Side-chain replacements in a minibinder against a YbjN domain protein

The binder covers a patch of strands, an adjoining loop and an acidic helix on a YbjN domain-containing protein from Terriglobia. It is an 85-residue minibinder that lays two helices across this surface. All structures and binding outcomes here are computed, not measured.

Target sequence: MMHTFTPTLAQIEAVLAGNGFEVVEQNESVLQFKEPDTGLTGRAVLEGNILYCTITCLTLPASAVTADLTRRMLDSDNGISTSSFQLYDNNGTVAVALNNFCVLQNMGPEDESDILSCLSFLLADVYEARELLSDVAGRATA

Starting binder: MARSALRRNRRARRELSAQFENLLRLMRSGGNSPSAERFRRFYMRNIRKLLESPNFDDEAYDFLWEFAKDEAEREILEEIFRRRR

The predicted pose of the binder on its target:
Amino acid sequence: MMHTFTPTLAQIEAVLAGNGFEVVEQNESVLQFKEPDTGLTGRAVLEGNILYCTITCLTLPASAVTADLTRRMLDSDNGISTSSFQLYDNNGTVAVALNNFCVLQNMGPEDESDILSCLSFLLADVYEARELLSDVAGRATA
Amino acid sequence: MARSALRRNRRARRELSAQFENLLRLMRSGGNSPSAERFRRFYMRNIRKLLESPNFDDEAYDFLWEFAKDEAEREILEEIFRRRR
């Protein structure tokens, strides 16, 4: 079935492991990964041919997610240049995360490059995001 | 099945819009910097691969067009749009 080739989680895991990430398959569609030099961790979710990557910057009570905080996440001069904020609700708490994604085809060199670029952009922005949100760190429920 | 494919396309469209806004922020702040160029190449490859996906539909273009804010944004989208035609 040459025209129906679909990327697999095992192929993505091999790319990450081959490039220095500590990686563990959490289930059939989710990898957990860790960049060992920084200790930063995240998740990669494969849905069809699209890989969604997420790092949680901090977790807050819902009451701490103010209009001011959300405006800072959206401001064009906030220093977050290659990933985007996403809020994830869970039973009265909100994970403040950074997201990015890449589109995969045949897991050739372009796909491998795009996976690594996606993670590189995301990891670089986490530090800027943590600085941006440093004033609410005392409200974190981590 | 068609409902599932449309749902996946909508998420990809939203994330692609975020990537596009990020690219524009980099272009405004750095112009021709190596960082801006790396992200531009990454973004354009995502667009190309999405257009080549069997699950792509024309609503993705319309959605991204709604977010274009100036001539530079529209020029990028018009180049992508030309490639589809």
């Amino acid at each position: 079935m040459m025209h129906t080739f679909t990327p697999t989680l095992a192929q993505i895991e091999a790319v990450l492991a081959g490039n220095g990430f500590e990686v563990v398959e959490q289930n059939e569609s989710v990898l957990q990964f860790k960049e060992p030099d920084t200790g930063l961790t995240g998740r990669a979710v494969l849905e069809g041919n699209i890989l969604y990557c997420t790092i949680t910057c901090l977790t807050l009570p819902a009451s701490a997610v103010t209009a001011d905080l959300t405006r800072r996440m959206l401001d064009s001069d906030n220093g977050i240049s290659t990933s985007s904020f996403q809020l994830y609700d869970n039973n009265g708490t909100v994970a403040v995360a950074l997201n990015n994604f890449c589109v995969l085809q045949n897991m050739g060199p372009e796909d491998e490059s795009d996976i690594l670029s996606c993670l590189s952009f995301l990891l670089a922005d986490v530090y800027e995001a943590r600085e941006l949100l440093s004033d609410v760190a005392g409200r974190a429920t981590a | 099945m068609a409902r599932s494919a449309l749902r996946r396309n909508r998420r990809a469209r939203r994330e692609l819009s975020a990537q596009f806004e990020n690219l524009l922020r980099l272009m405004r702040s750095g112009g021709n910097s190596p960082s801006a160029e790396r992200f531009r190449r990454f973004y354009m490859r995502n667009i190309r691969k999405l257009l080549e996906s069997p699950n792509f539909d024309d609503e993705a273009y319309d959605f991204l067009w709604e977010f274009a804010k100036d001539e530079a944004e529209r020029e990028i989208l018009e180049e992508i749009f030309r490639r589809r035609r």

Each round is compared with the parent sequence, the best design up to that point.

1. N22Y replaces a first-helix asparagine that touches target Ser81 and Thr82 and hydrogen-bonds to the Ser83 backbone. If it were made, binding would probably be compromised. Tyrosine keeps only Ser81, and binder Arg11 loses its salt bridge, suggesting that the bulky ring unsettles the helix.

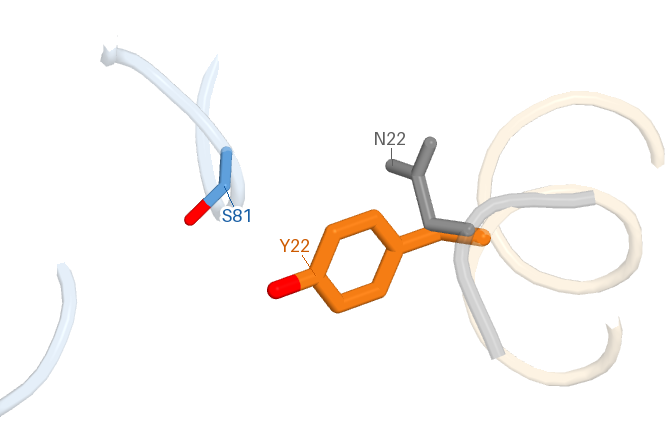
N22Y beside target Ser81, with the old side chain gray, the new one orange and target residues blue. These views use one predicted model apiece and draw its polar contacts as dashes; the text goes by what most predictions agree on, which may be fewer bonds.

2. N46R changes a second-helix residue that hydrogen-bonds to the backbone of target Phe101 and Val103. Here the replacement keeps predicted binding about steady. Arginine gives up Val103 but bonds to target Asn100, perhaps compensating for that and for contacts lost by binder Arg11 and Gln19. The parent sequence stays.

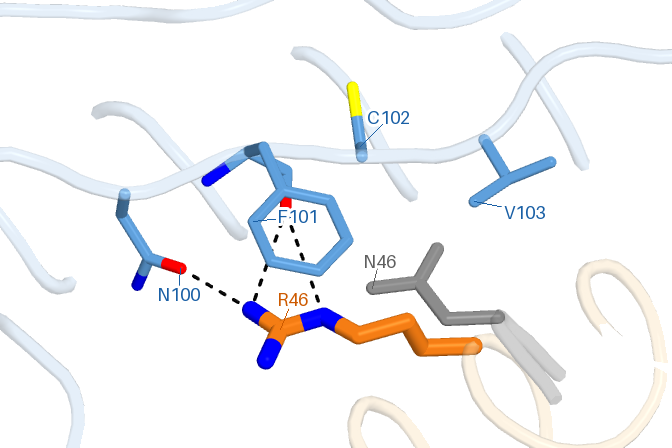
N46R with target Asn100 through Val103.

3. E15S, F42R, K49V and E52H come together. Binder Glu15 rests on target Tyr52 and Phe101, Phe42 lies against Cys102 and the target helix, Lys49 pairs with Asp111 and Asp114, and Glu52 bonds to Gln105. When it comes to this set, predicted binding gets much worse. No reliable complex emerges, and no single replacement can be blamed.

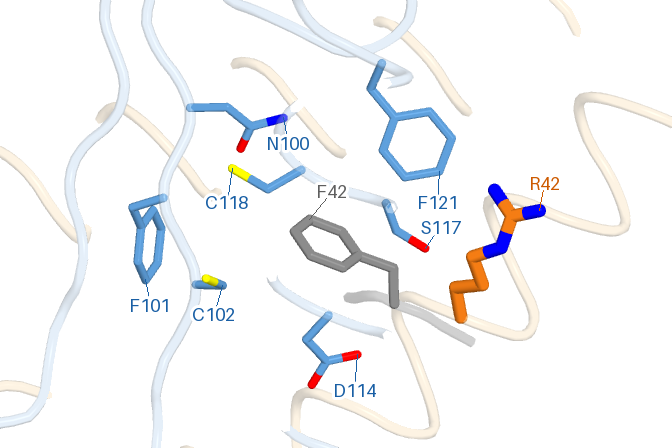
F42R overlaid on the parent pose, near target Cys102, Cys118 and Phe121.

4. R25F, R38A, N46Q and K49E alter the binder's contacts with, respectively, target Ser76 and Ile80, Phe121, the strand backbone, and the helix aspartates. If these were made, binding would probably be severely compromised. The binder's placement becomes uncertain. Charge reversal at 49 is a plausible contributor, though not isolated here.

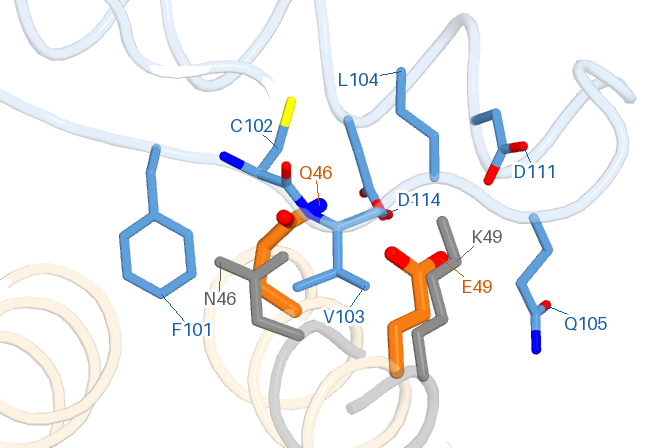
K49E and N46Q overlaid on the parent pose, near target Val103, Asp111 and Asp114.

5. E15V puts a short, branched side chain where the binder's glutamate lies on target Tyr52 and Phe101. Here the replacement lowers predicted binding. Valine touches target Ile50 and Phe101 but leaves Tyr52, so reach may matter more than hydrophobicity.

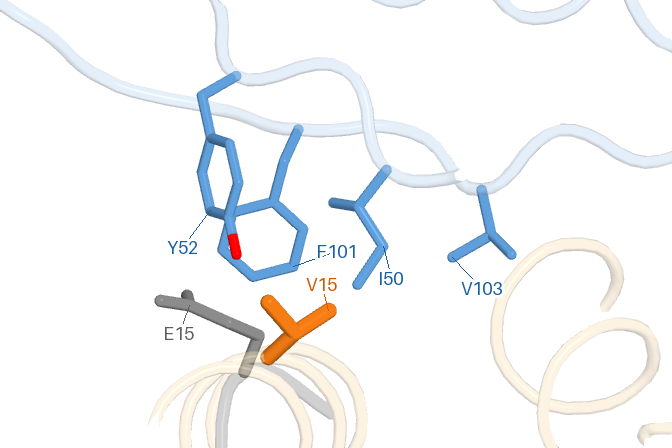
E15V with target Ile50, Tyr52 and Phe101.

6. K49E alone reverses the charge of the lysine that pairs with target Asp111 and Asp114 and bonds to the Val103 backbone. With this replacement, predicted binding gets much worse, and no convincing pose remains. A carboxylate cannot donate that hydrogen bond and is probably repelled by the acidic helix.

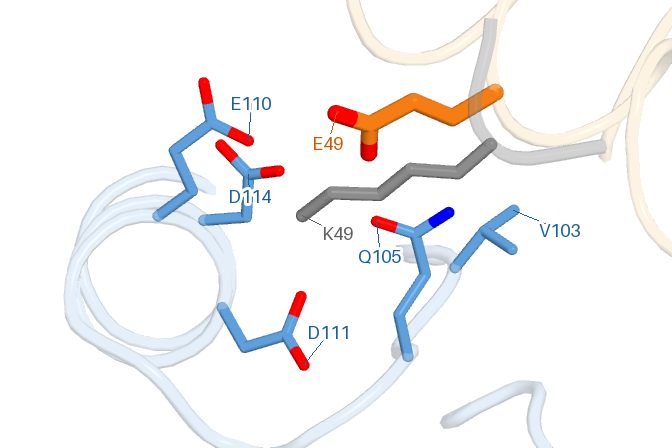
K49E overlaid on the parent pose, near target Glu110, Asp111 and Asp114.

7. F42M exchanges the ring lying against target Cys102, Asp114, Ser117, Cys118 and Phe121 for a flexible chain. If it were made, binding would probably be badly compromised. The complex is no longer confidently modelled. Methionine is hydrophobic too, so the site seems to need the ring's broad, rigid shape.

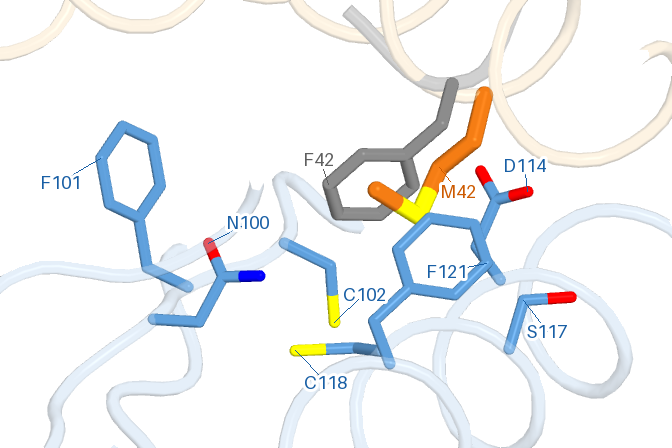
F42M with target Cys102, Asp114, Cys118 and Phe121.

8. R38E, F42R, R45W and N46D all fall on the second helix, where the old residues meet target Phe121, the cysteines, Glu110 and Asp114, and the strand backbone. Here the set sharply lowers predicted binding, leaving no dependable pose. Losing the Phe42 ring might suffice, but the effects cannot be separated.

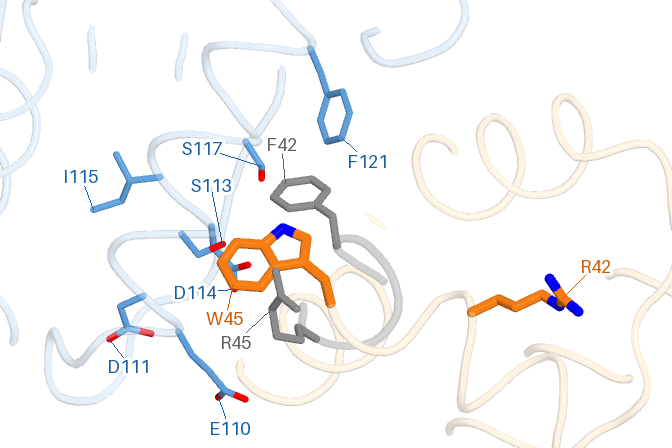
F42R and R45W overlaid on the parent pose, near target Glu110, Asp114 and Phe121.

9. R25N, K49R, S53R and N55V combine interface and loop replacements. Binder Arg25 touches target Ser76 and Ile80, Lys49 pairs with the aspartates, Ser53 grazes target Asn49, and Asn55 makes no lasting contact. Now predicted binding gets better, and all four are carried forward. Arg49 pairs with target Glu110 and Asp111 and bonds to Gln105, while keeping the Val103 backbone. Binder Arg45 gains a salt bridge to Glu110, and Leu50 reaches target Phe101. Asn25 rests on target Ser81, and the new loop residues touch little. The reorganized charge network is a likely explanation, though no replacement is tested alone.

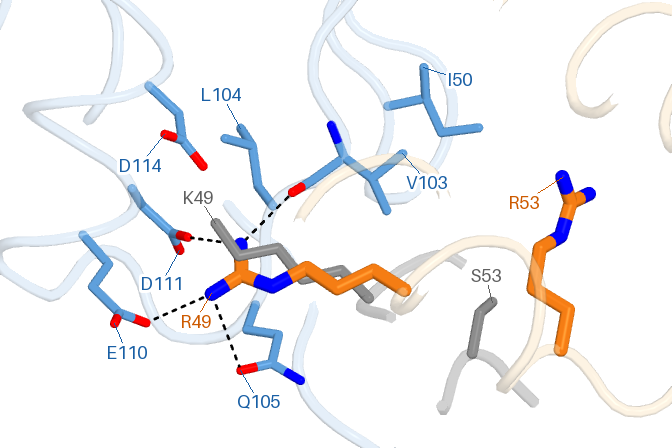
K49R and S53R with target Ile50, Gln105, Glu110 and Asp111.

10. E15R, F39Y, L50I and E52R change binder residues that, respectively, bond to target Tyr52, touch Phe121, rest on Phe101 and Val103, and brush Gln105. If they were made, binding would probably be greatly compromised. With no trustworthy pose, the cause stays unresolved.

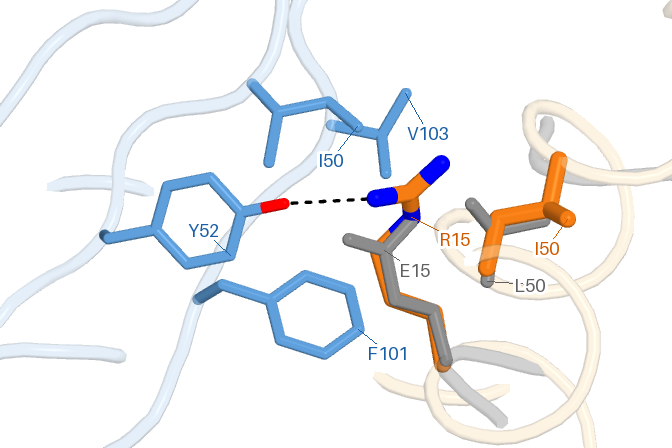
E15R and L50I with target Tyr52, Phe101 and Val103.

11. L26I, S29A, F42V and Y43E span both helices. Binder Leu26 skims the target loop, Ser29 has no steady partner, Phe42 covers the cysteines, and Tyr43 bonds to target Thr82 and Asn100. Here predicted binding drops steeply, and the docking is uncertain. Removing neighbouring aromatic rings probably hollows out the interface.

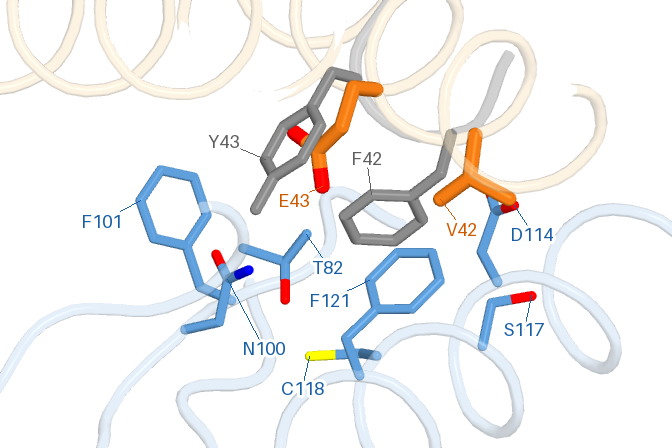
F42V and Y43E overlaid on the parent pose, near target Thr82, Asn100 and Cys118.

12. N25K lengthens a first-helix residue that touches only target Ser81. With this replacement, predicted binding gets better, and Lys25 joins the parent sequence. It lies along target Ser76, Ile80 and Ser81 and hydrogen-bonds to Asn78 and the Ile80 backbone. Like the original arginine, it appears long enough to deliver a donor into the loop. Binder Asn22 also gains a bond to target Ser84.

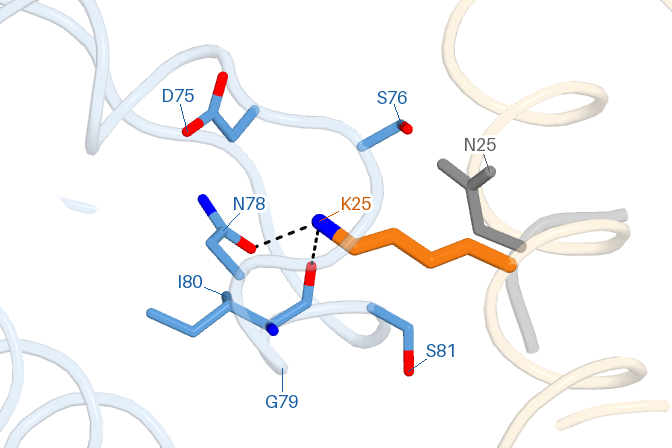
N25K with the target loop from Asp75 to Ser81.

13. R8Q alters a first-helix position with no steady target contact. If it were made, binding would probably be essentially untouched. Glutamine finds no partner either, and it is not kept.

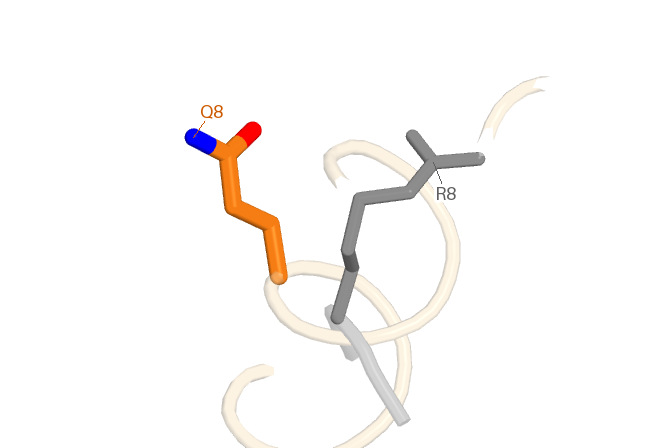
R8Q, with no target residue close enough to draw.

14. R11K, Q19H, F39Y and E52N come next. Binder Arg11 engages target Glu47 and Tyr52, Gln19 meets Asn100 and Phe101, Phe39 lies among Thr82, Ser117, Cys118 and Phe121, and Glu52 brushes Gln105. Here the set greatly lowers predicted binding. Lys11 keeps the same partners, His19 trades Asn100 for the Phe101 backbone, Tyr39 retains only Phe121, and Asn52 is free. Binder Lys25 also loses target Ser76 and Asn78. The added hydroxyl may fit poorly at 39, but it is not tested alone.

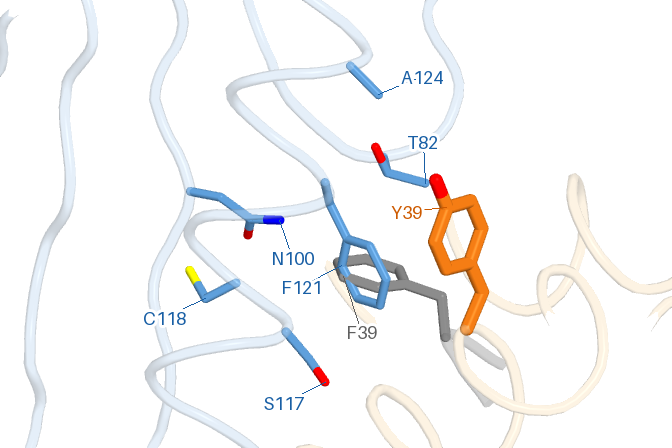
F39Y with target Thr82, Ser117, Cys118 and Phe121.

15. F39L alone replaces that ring between target Thr82 and the helix bearing Phe121. When it comes to this replacement, predicted binding gets much worse, with no credible pose. Leucine is presumably too small to bridge loop and helix.

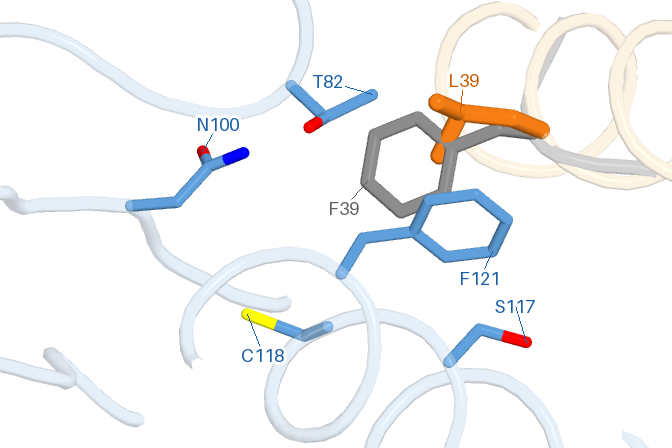
F39L overlaid on the parent pose, near target Thr82, Cys118 and Phe121.

16. A5E adds a charge near the binder's amino terminus, where alanine has no lasting target contact. If it were made, binding would probably be little changed. Glutamate also stays clear of the target, and the parent sequence stands.

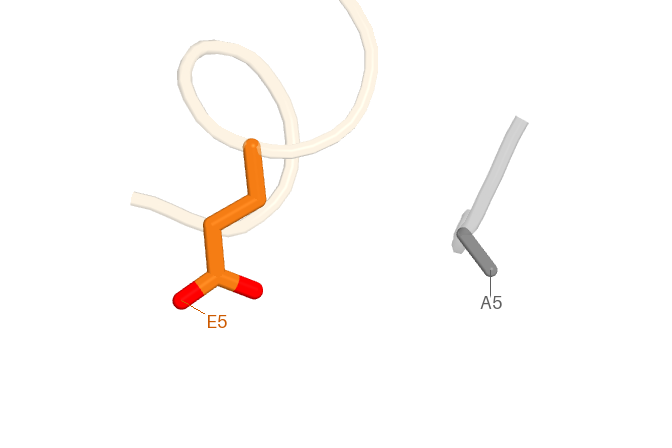
A5E, with no target residue close enough to draw.

17. Q19H, Y43D, N46P and L50M involve binder residues along the target's Asn100 to Val103 strand, with Tyr43 also bonding to the Ser81 backbone. Here predicted binding falls heavily, and no firm pose is found. Proline could both distort the binder's helix and remove its bonds to the strand, although the other replacements may contribute.

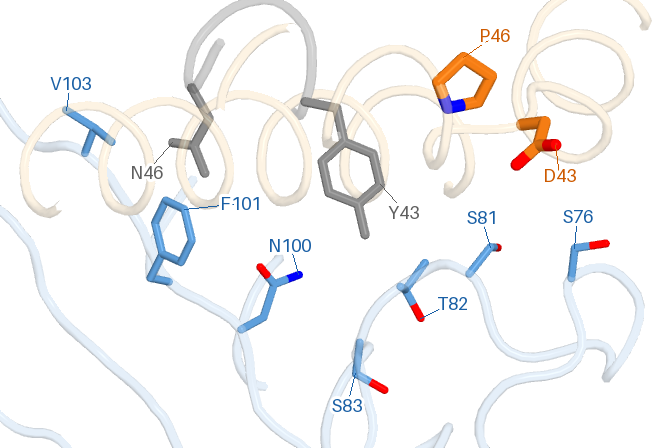
Y43D and N46P overlaid on the parent pose, near target Ser81, Asn100 and Val103.

18. N22G removes the side chain that touches target Ser81 and bonds to Ser84. Now predicted binding gets worse. Glycine only skims the loop, and binder Lys25 loses its bond to target Asn78. Together with the tyrosine result, this suggests that a modest polar side chain helps seat the helix.

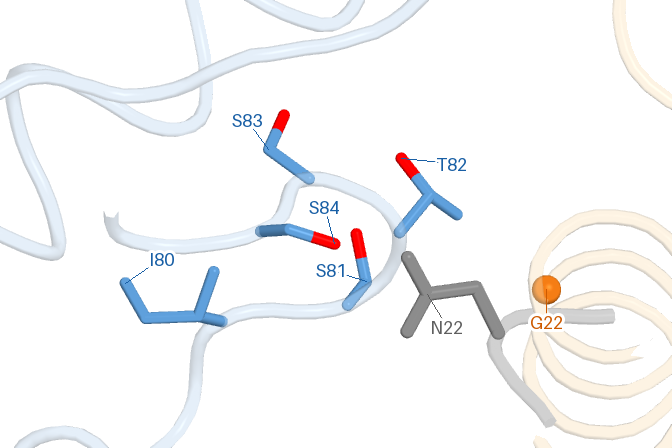
N22G with target Ile80 through Ser84.

19. R11K, E15D, Q19M and F42L alter the first helix's contacts with target Glu47, Tyr52, Asn100 and Phe101, and the ring against Cys102, Asp114 and Cys118. If they were made, binding would probably be severely compromised. The pose is unreliable, as in every variant lacking Phe42, though leucine's share of the loss is unknown.

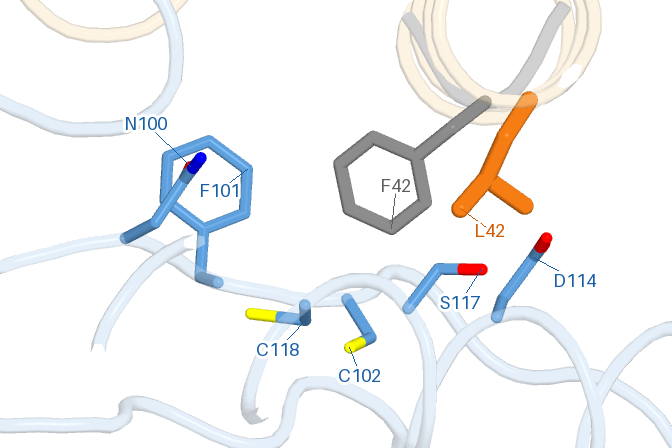
F42L overlaid on the parent pose, near target Cys102, Asp114 and Cys118.

The best design comes from round 12 and differs from the start by R25K, K49R, S53R and N55V. Its interface is confidently modelled, and its predicted binding is far better than the starting design's.

Final binder: MARSALRRNRRARRELSAQFENLLKLMRSGGNSPSAERFRRFYMRNIRRLLERPVFDDEAYDFLWEFAKDEAEREILEEIFRRRR

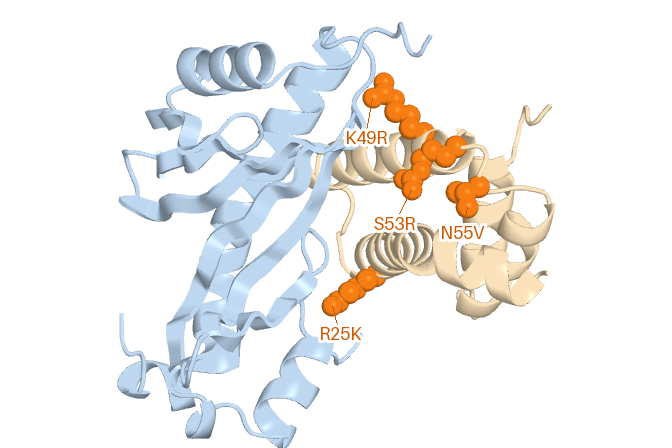
The final complex, with the target pale blue, the binder pale orange and the changed side chains as orange spheres.

The predictions favor phenylalanines at binder positions 39 and 42, covering the target surface around Cys102, Cys118 and Phe121. Beside them, they favor positive residues at 45 and 49, facing target Glu110, Asp111 and Asp114. The target loop appears to suit a long basic side chain at binder position 25 and asparagine at 22. Along the strands, the best model uses binder Arg11, Glu15, Gln19, Tyr43 and Asn46 for polar contacts, with Leu50 on target Phe101 and Val103. Arginine is tolerated at 46, and positions 5 and 8 seem to matter little. The predictions argue against aliphatic substitutes for either phenylalanine, an acid at 49, valine at 15, and either a bulky ring or glycine at 22.